The target is a DUF6894 domain-containing protein from Methylobacterium, or possibly one domain of it. The binding site consists of an exposed loop and the neighbouring strand and helix surfaces.

Target sequence: MPRYFFDTNDGLDFRDHIGCEFRDQAALRRGALKAITGLLAAGSEKCDSYSVVLQVRDEQDETIFVIRSVCQIDIQDKF

The starting binder is an antibody Fv: VH: QVQLKQSGPGLVQPSQSLSITCTVSGFIRPAYEIHWVRQSPGKGLEWLGVISWTDTTSYNTPFTSRLSINKDNSKSQVFFKMNSLQSNDTAIYYCARLIEGETDDGGYWGQGTLVTVSA VL: DILLTQSPVILSVSPGERVSFSCRASQSVKKEFHWYQQRTNGSPRLLIKYVSQSVDGIPSRFSGSGSGTDFTLSINSVESEDIADYYCQQIYTQQYTFGAGTKLELK

Predicted structure:
Amino acid sequence: MPRYFFDTNDGLDFRDHIGCEFRDQAALRRGALKAITGLLAAGSEKCDSYSVVLQVRDEQDETIFVIRSVCQIDIQDKF
Amino acid sequence: QVQLKQSGPGLVQPSQSLSITCTVSGFIRPAYEIHWVRQSPGKGLEWLGVISWTDTTSYNTPFTSRLSINKDNSKSQVFFKMNSLQSNDTAIYYCARLIEGETDDGGYWGQGTLVTVSA
Amino acid sequence: DILLTQSPVILSVSPGERVSFSCRASQSVKKEFHWYQQRTNGSPRLLIKYVSQSVDGIPSRFSGSGSGTDFTLSINSVESEDIADYYCQQIYTQQYTFGAGTKLELK
Repeated sequence: MPRYFFDTNDGLDFRDHIGCEFRDQAALRRGALKAITGLLAAGSEKCDSYSVVLQVRDEQDETIFVIRSVCQIDIQDKF
Repeated sequence: QVQLKQSGPGLVQPSQSLSITCTVSGFIRPAYEIHWVRQSPGKGLEWLGVISWTDTTSYNTPFTSRLSINKDNSKSQVFFKMNSLQSNDTAIYYCARLIEGETDDGGYWGQGTLVTVSA
Repeated sequence: DILLTQSPVILSVSPGERVSFSCRASQSVKKEFHWYQQRTNGSPRLLIKYVSQSVDGIPSRFSGSGSGTDFTLSINSVESEDIADYYCQQIYTQQYTFGAGTKLELK
């Protein structure tokens, strides 16, 4: 199966040297979406505004697609 | 600040298993990896393996049959287990958050665990 | 695996002298290359990342240079606190490797 790498940046860059194998592009898309939503949840636990970019790269160092995401929590009162 | 604290036994009998726990604390981004490296007089610094924030693992080729790395994110703990230890596995074992990007804030090492495999 | 060859094995210098550490890779590691310091009884400490980039908390007397297969760490004026072992590391491949180290000692 082809191997893909999930590089991320949330103000600090992370280059994925391990990668994961995905059987097709649909599996790759689902895997990337699951990964970035996990990052948003973890990053947003202690921060009202959290942004992260996830870049999917192949074994030839070519970018396949990029996911850009933001979570913003607006507190309406002094909670 | 980021801290990696190791715990586990230092004296192991031949053919036994080694287990070390690395507890990570401090200001760490969600996307990080924990690597394991050992240091011995004969082989110097030797990379053993890694576990990623996606739970994906990779092991140095000679160790793939006897090494497993697992983690518990709720406790911020990473577990290192190596089976079938022999005398040449005597070394200081480290967990480390290595640098994984140009703007990354990695480069933190645990205090090391001296593991002695008795005769 | 990518072999990293460090030379010399031991460097003996006087305080205030300039010193250079050499590391050669068996194949190109591009810029995926770091330097570490290890004092007696200490864990490795990152000195220089990505060939030449500074690391917070590291004195400016440390610098790195090189590309591809040939890399150099320099201390432009050695201080007594710099007595340690120095290791190079590549992370270009997933099978990370380290050099065997160079020991820095005072004359």

Numbering is sequential along each chain. Binder residues are marked heavy or light, and all others belong to the target. Structures and binding effects are all computed, not measured.

In the starting design, the first reference, heavy CDR3 runs along the loop from Leu12 to His17, and the light chain meets Arg15 and His17. Heavy Trp53 rests against Thr8, Phe14, Ala35 and Leu39.

The first variant swaps heavy arginine 29 to asparagine and heavy threonine 56 to serine, and predicted affinity falls sharply. No reliable binding pose emerges. Heavy Arg29 had hydrogen-bonded to the Leu12 and Asp13 backbone, while heavy Thr56 lay against Ile18 and Cys20. Shorter side chains may not reach these partners, but the two effects cannot be separated.

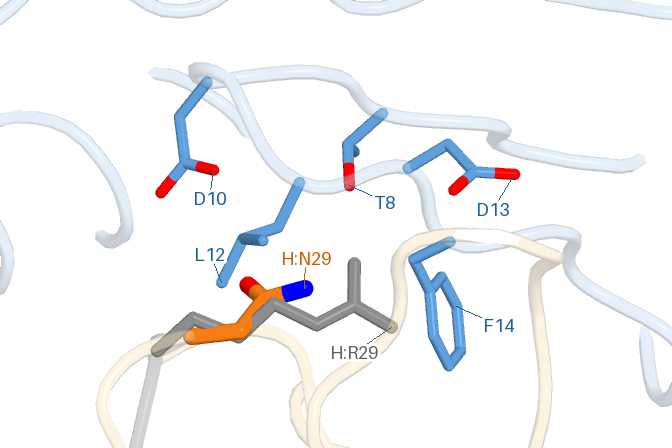
Heavy arginine 29 to asparagine near Asp10, Leu12, Asp13 and Phe14, with the old side chain gray, the new one orange and target residues blue. Only one of the repeated predictions is pictured each time, with dashes for its possible hydrogen bonds; the text counts only contacts that most of the models share.

Swapping heavy threonine 103 to serine is predicted to be harmless. Serine retains the hydroxyl and the hydrogen bonds to Asp13, so the methyl group appears dispensable. Heavy Asp104 and heavy Asp105 lose contacts with Asp13 and Leu12 at no evident cost. The reference stays.

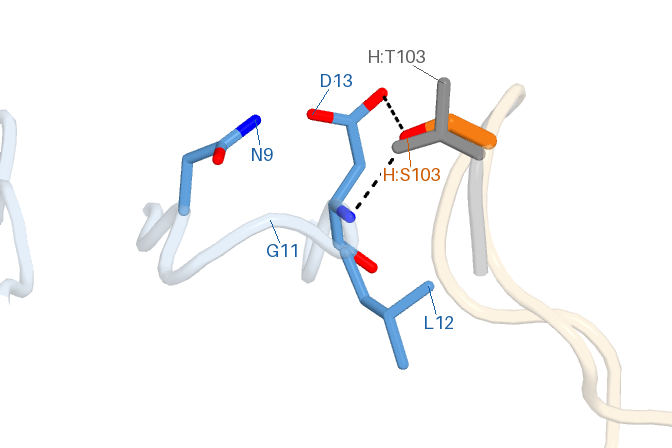
Heavy threonine 103 to serine beside Leu12 and Asp13.

With light glutamine 94 changed to serine, predicted affinity rises. The glutamine only grazed His17 and Ile18, and the serine grazes His17. The gains lie nearby: light Glu32 hydrogen-bonds to His17, and light Ile91 and light Tyr96 close against it, although heavy Thr56 leaves Ile18. A smaller residue may let the light chain settle around the histidine. This variant becomes the reference.

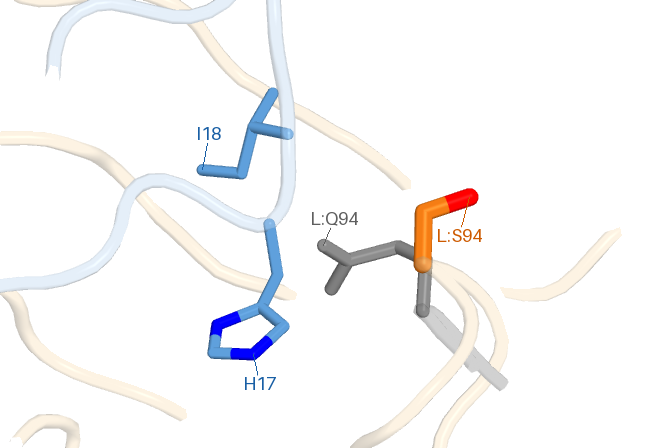
Light glutamine 94 to serine near His17 and Ile18.

Shortening heavy glutamate 102 to aspartate is predicted to be harmful. The backbone hydrogen bond to Asp13 survives, but the new carboxylate sits close to that of Asp13, where repulsion is likely. Heavy Glu100 also loses its hydrogen bond to His17. The swap is dropped.

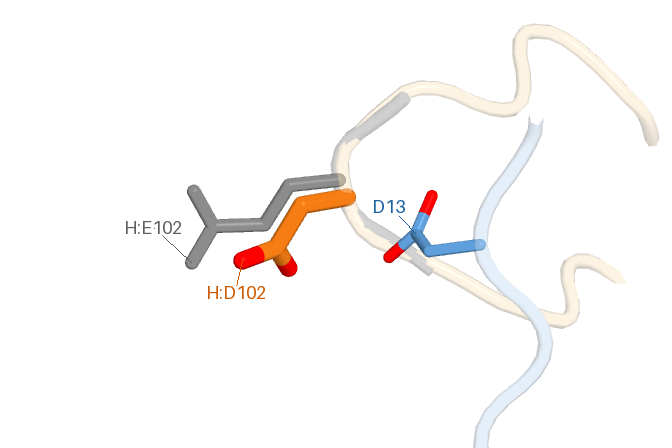
Heavy glutamate 102 to aspartate beside Asp13.

Heavy alanine 31 to valine, combined with heavy threonine 103 to glycine, produces a large fall in predicted affinity. The complex can no longer be modelled with confidence. Valine could crowd Leu39, which the alanine touched, while glycine removes the hydroxyl that engaged Asp13 and makes the loop more flexible. Either swap could be responsible.

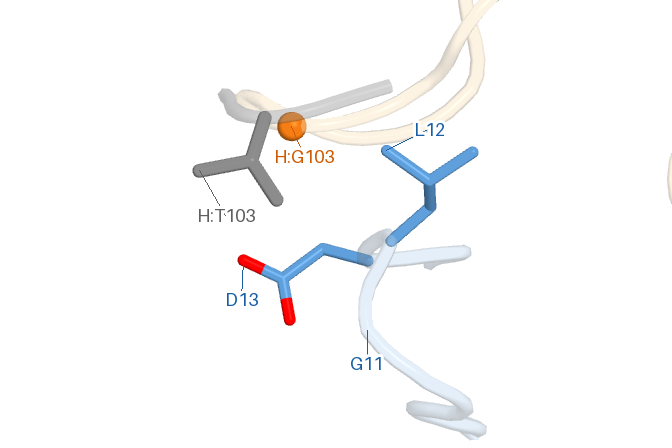
Heavy threonine 103 to glycine near Gly11, Leu12 and Asp13.

The swap of light glutamine 95 to arginine is predicted to be helpful. Neither residue makes lasting contact with the target, so the effect is probably indirect. Light Ser94 gains a backbone-to-backbone hydrogen bond with His17 and heavy Thr56 returns to Ile18, while heavy Glu100 loses its bond to His17. The arginine joins light Ser94 in the reference.

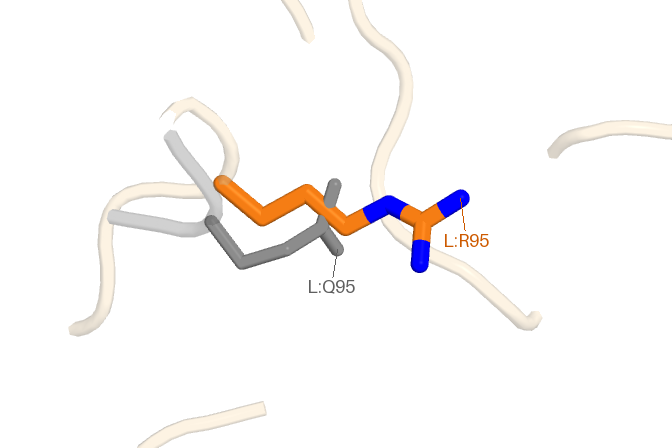
Light glutamine 95 to arginine, with no target residue close enough to be drawn.

When heavy glutamate 33 goes to asparagine and light tyrosine 96 to phenylalanine, predicted affinity rises sharply. Heavy Asn33 keeps the contact with Phe14 without placing a negative charge near Asp16. Light Phe96 gives up a hydrogen bond to His17 but keeps its ring against it, and heavy Glu100 regains its own bond to that residue. Heavy Arg29 trades its Asp13 and Phe14 contacts for a salt bridge with Asp10, and a bridge from light Lys30 to Asp61 disappears. Relief of repulsion is a plausible cause, though neither swap is tested alone. Both enter the reference.

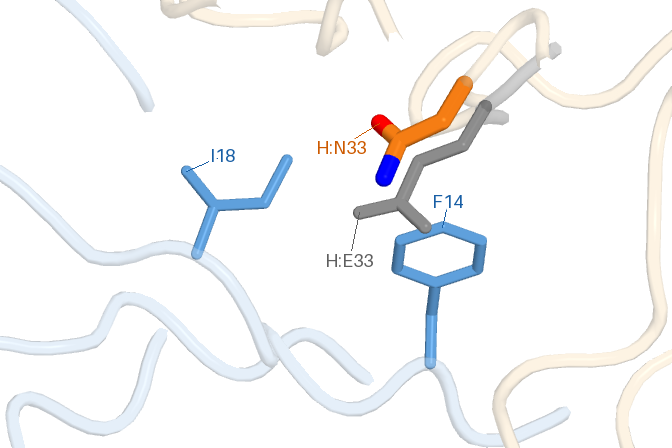
Heavy glutamate 33 to asparagine near Phe14 and Ile18.

Changing heavy glutamate 100 to glutamine is predicted to be harmful. Glutamine still touches Phe14 and pairs with the Arg15 backbone, but it loses His17, and heavy Asp104 and heavy Asp105 lose their hold on the target loop. Since the side chains are similar in size, the carboxylate seems to matter. The glutamate stays.

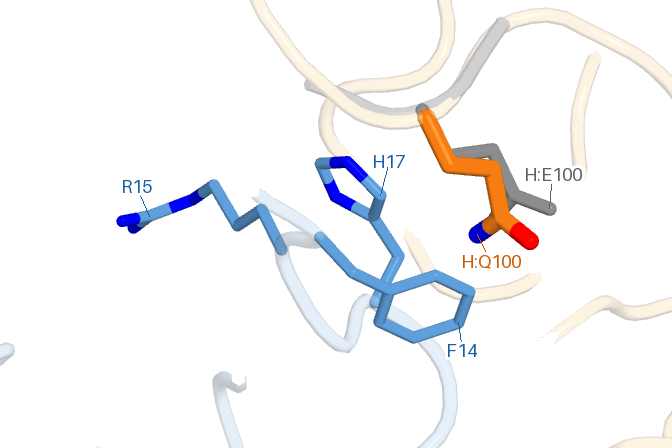
Heavy glutamate 100 to glutamine among Phe14, Arg15 and His17.

Predicted affinity is essentially unchanged by heavy threonine 54 to leucine. The leucine makes nonpolar contact with Phe6, which the threonine only brushed, and heavy Thr56 shifts from Ile18 to Cys20. The added contact brings no net gain, and the swap is not kept.

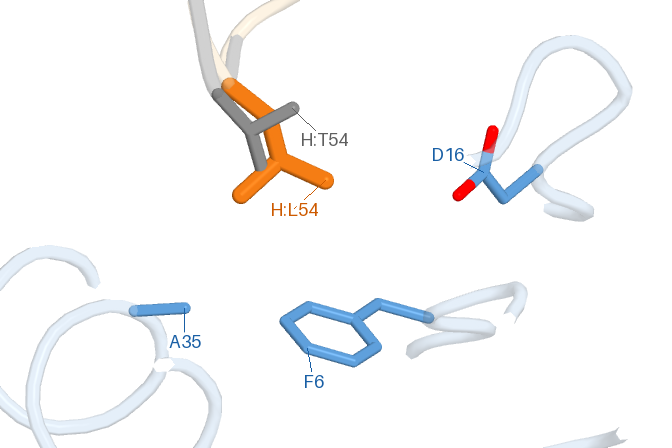
Heavy threonine 54 to leucine near Phe6, Asp16 and Ala35.

Light isoleucine 91 to valine is predicted to be very harmful. The backbone hydrogen bond to His17 remains, but the shorter side chain no longer lies against that residue. Heavy Glu100 also loses close contact with His17, and heavy Asp104 its bond to Asp13. The large cost of removing one carbon suggests that His17 needs a snug enclosure.

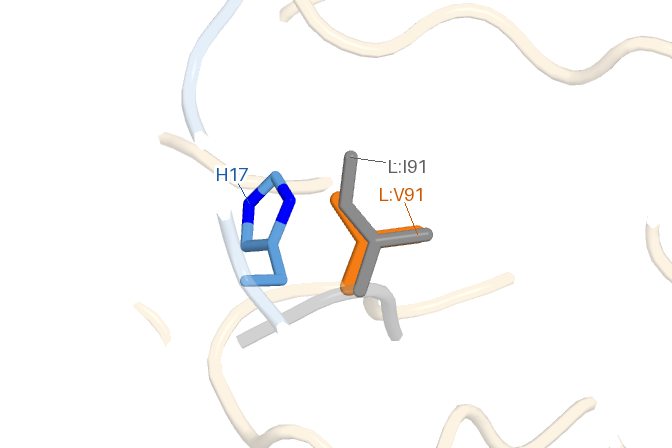
Light isoleucine 91 to valine beside His17.

Predicted affinity falls steeply with heavy threonine 103 to valine plus light phenylalanine 96 to valine. Heavy Val103 keeps the Leu12 contact and its own backbone bond to Asp13, but has no hydroxyl for the remaining bonds. Light Val96 scarcely reaches His17, and the heavy Arg29 salt bridge to Asp10 breaks. New light-chain contacts with Arg15 do not compensate, and each swap's share of the loss is unknown.

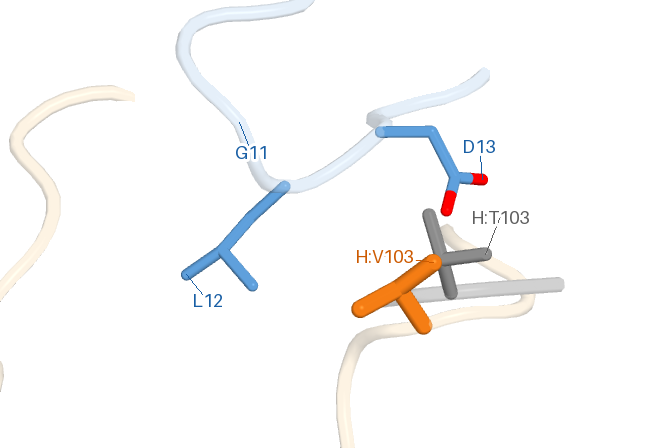
Heavy threonine 103 to valine near Gly11, Leu12 and Asp13.

Replacing a hydroxyl with a methyl, heavy threonine 56 to valine is predicted to be harmless. Valine keeps the Ile18 contact and adds Cys20. This position appears to need only modest nonpolar contact, which either residue supplies. The reference keeps threonine.

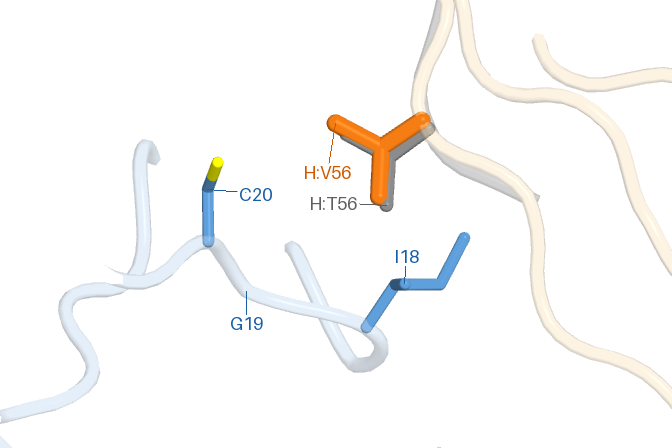
Heavy threonine 56 to valine near Ile18, Gly19 and Cys20.

The pair heavy glutamate 100 to serine and heavy glycine 101 to proline lowers predicted affinity greatly. No dependable pose is found. Serine lacks the charge and reach of the glutamate that spanned Phe14 and His17. Proline restricts the backbone where glycine skimmed Asp13 and Arg15, so either swap could disrupt heavy CDR3.

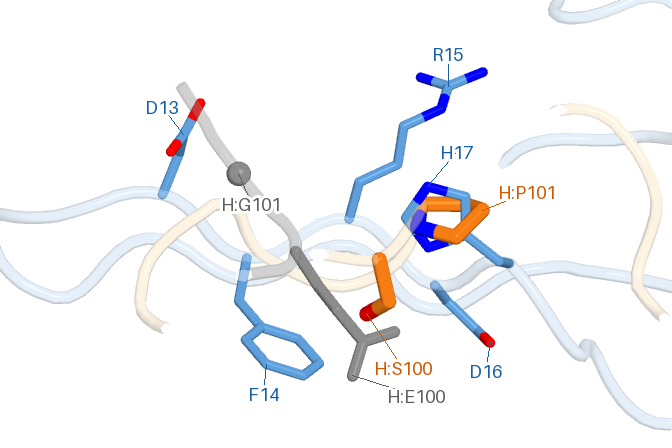
Heavy glutamate 100 to serine and heavy glycine 101 to proline, laid onto the reference pose beside the loop from Asp13 to His17.

Together, heavy serine 58 to glutamine and heavy arginine 97 to glycine are predicted to be strongly harmful. Heavy Gln58 remains at the fringe of Ile18, as the serine was. Glycine gives up the arginine's contact with Phe14, and heavy Glu100 disengages from His17. The arginine may both cover Phe14 and brace heavy CDR3, although no variant isolates it.

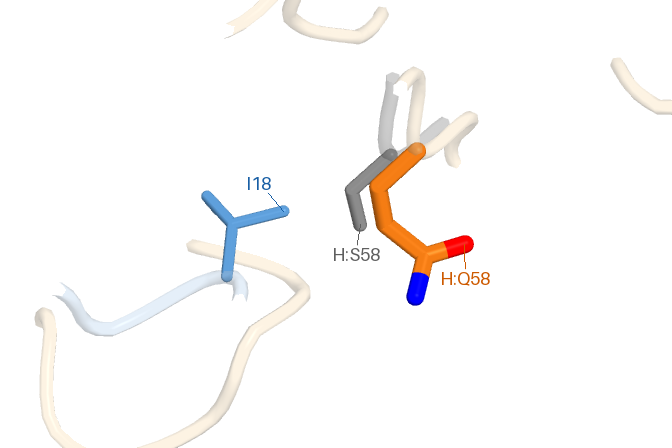
Heavy serine 58 to glutamine near Ile18.

A large fall in predicted affinity follows heavy glutamate 102 to methionine with light phenylalanine 96 to leucine. Methionine preserves the backbone bond to Asp13, whereas leucine loses His17. Heavy Pro30, heavy Thr56 and heavy Asp104 also lose contacts. The result fits a need for a ring at light position 96, but the methionine may contribute.

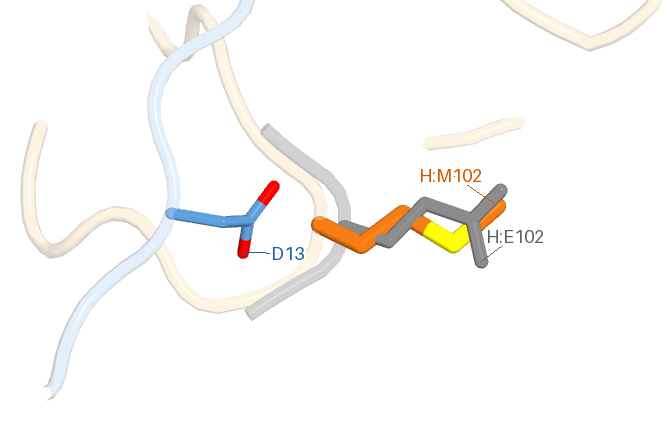
Heavy glutamate 102 to methionine beside Asp13.

Combining heavy glutamate 100 to aspartate with light glutamate 32 to leucine is predicted to be very harmful. The binder's placement becomes uncertain. Aspartate keeps the charge but may fall short of His17, and leucine can form neither the salt bridge to Arg15 nor the hydrogen bond to His17 that light Glu32 provided. Their separate effects are unresolved.

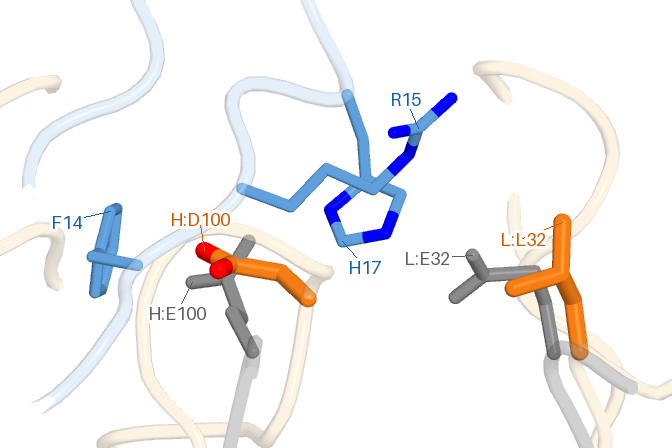
Heavy glutamate 100 to aspartate and light glutamate 32 to leucine, laid onto the reference pose near Phe14, Arg15 and His17.

The best design carries heavy Asn33, light Ser94, light Arg95 and light Phe96. Its interface is modelled with confidence, and its predicted affinity is far above that of the starting design.

Final sequence: VH: QVQLKQSGPGLVQPSQSLSITCTVSGFIRPAYNIHWVRQSPGKGLEWLGVISWTDTTSYNTPFTSRLSINKDNSKSQVFFKMNSLQSNDTAIYYCARLIEGETDDGGYWGQGTLVTVSA VL: DILLTQSPVILSVSPGERVSFSCRASQSVKKEFHWYQQRTNGSPRLLIKYVSQSVDGIPSRFSGSGSGTDFTLSINSVESEDIADYYCQQIYTSRFTFGAGTKLELK

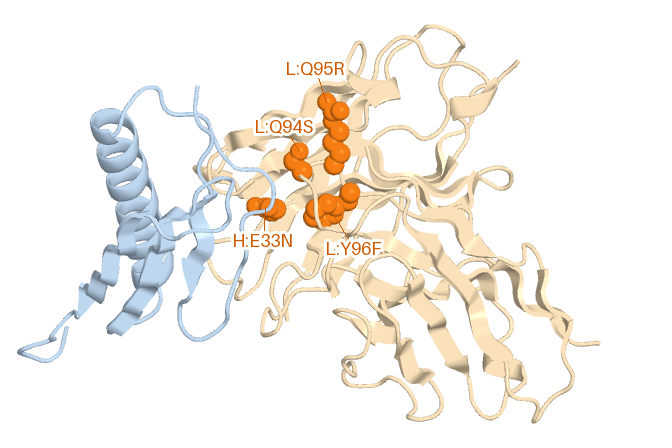
The final complex, with the target pale blue, the binder pale orange and the side chains that differ from the start as orange spheres.

The predictions favor a binder that grips the loop from Asp10 to His17 and encloses His17 closely. Single swaps support glutamate at heavy 100 and isoleucine at light 91 beside that histidine, with a small residue at light 94 and arginine at light 95 apparently helping indirectly. Paired swaps suggest, less firmly, an aromatic ring at light 96, glutamate at light 32 for Arg15, arginines at heavy 29 and 97 for Asp10 and Phe14, and a hydroxyl at heavy 103 for Asp13, where serine also serves.

Heavy Pro30, Ala31 and Trp53 cover the nonpolar surface around Leu39, while extra hydrophobicity at heavy 54 or 56 brings no predicted gain. The predictions disfavor trimming the side chains that enclose His17, and placing a carboxylate close to Asp13 or, probably, Asp16, where neutral asparagine at heavy 33 appears the better fit.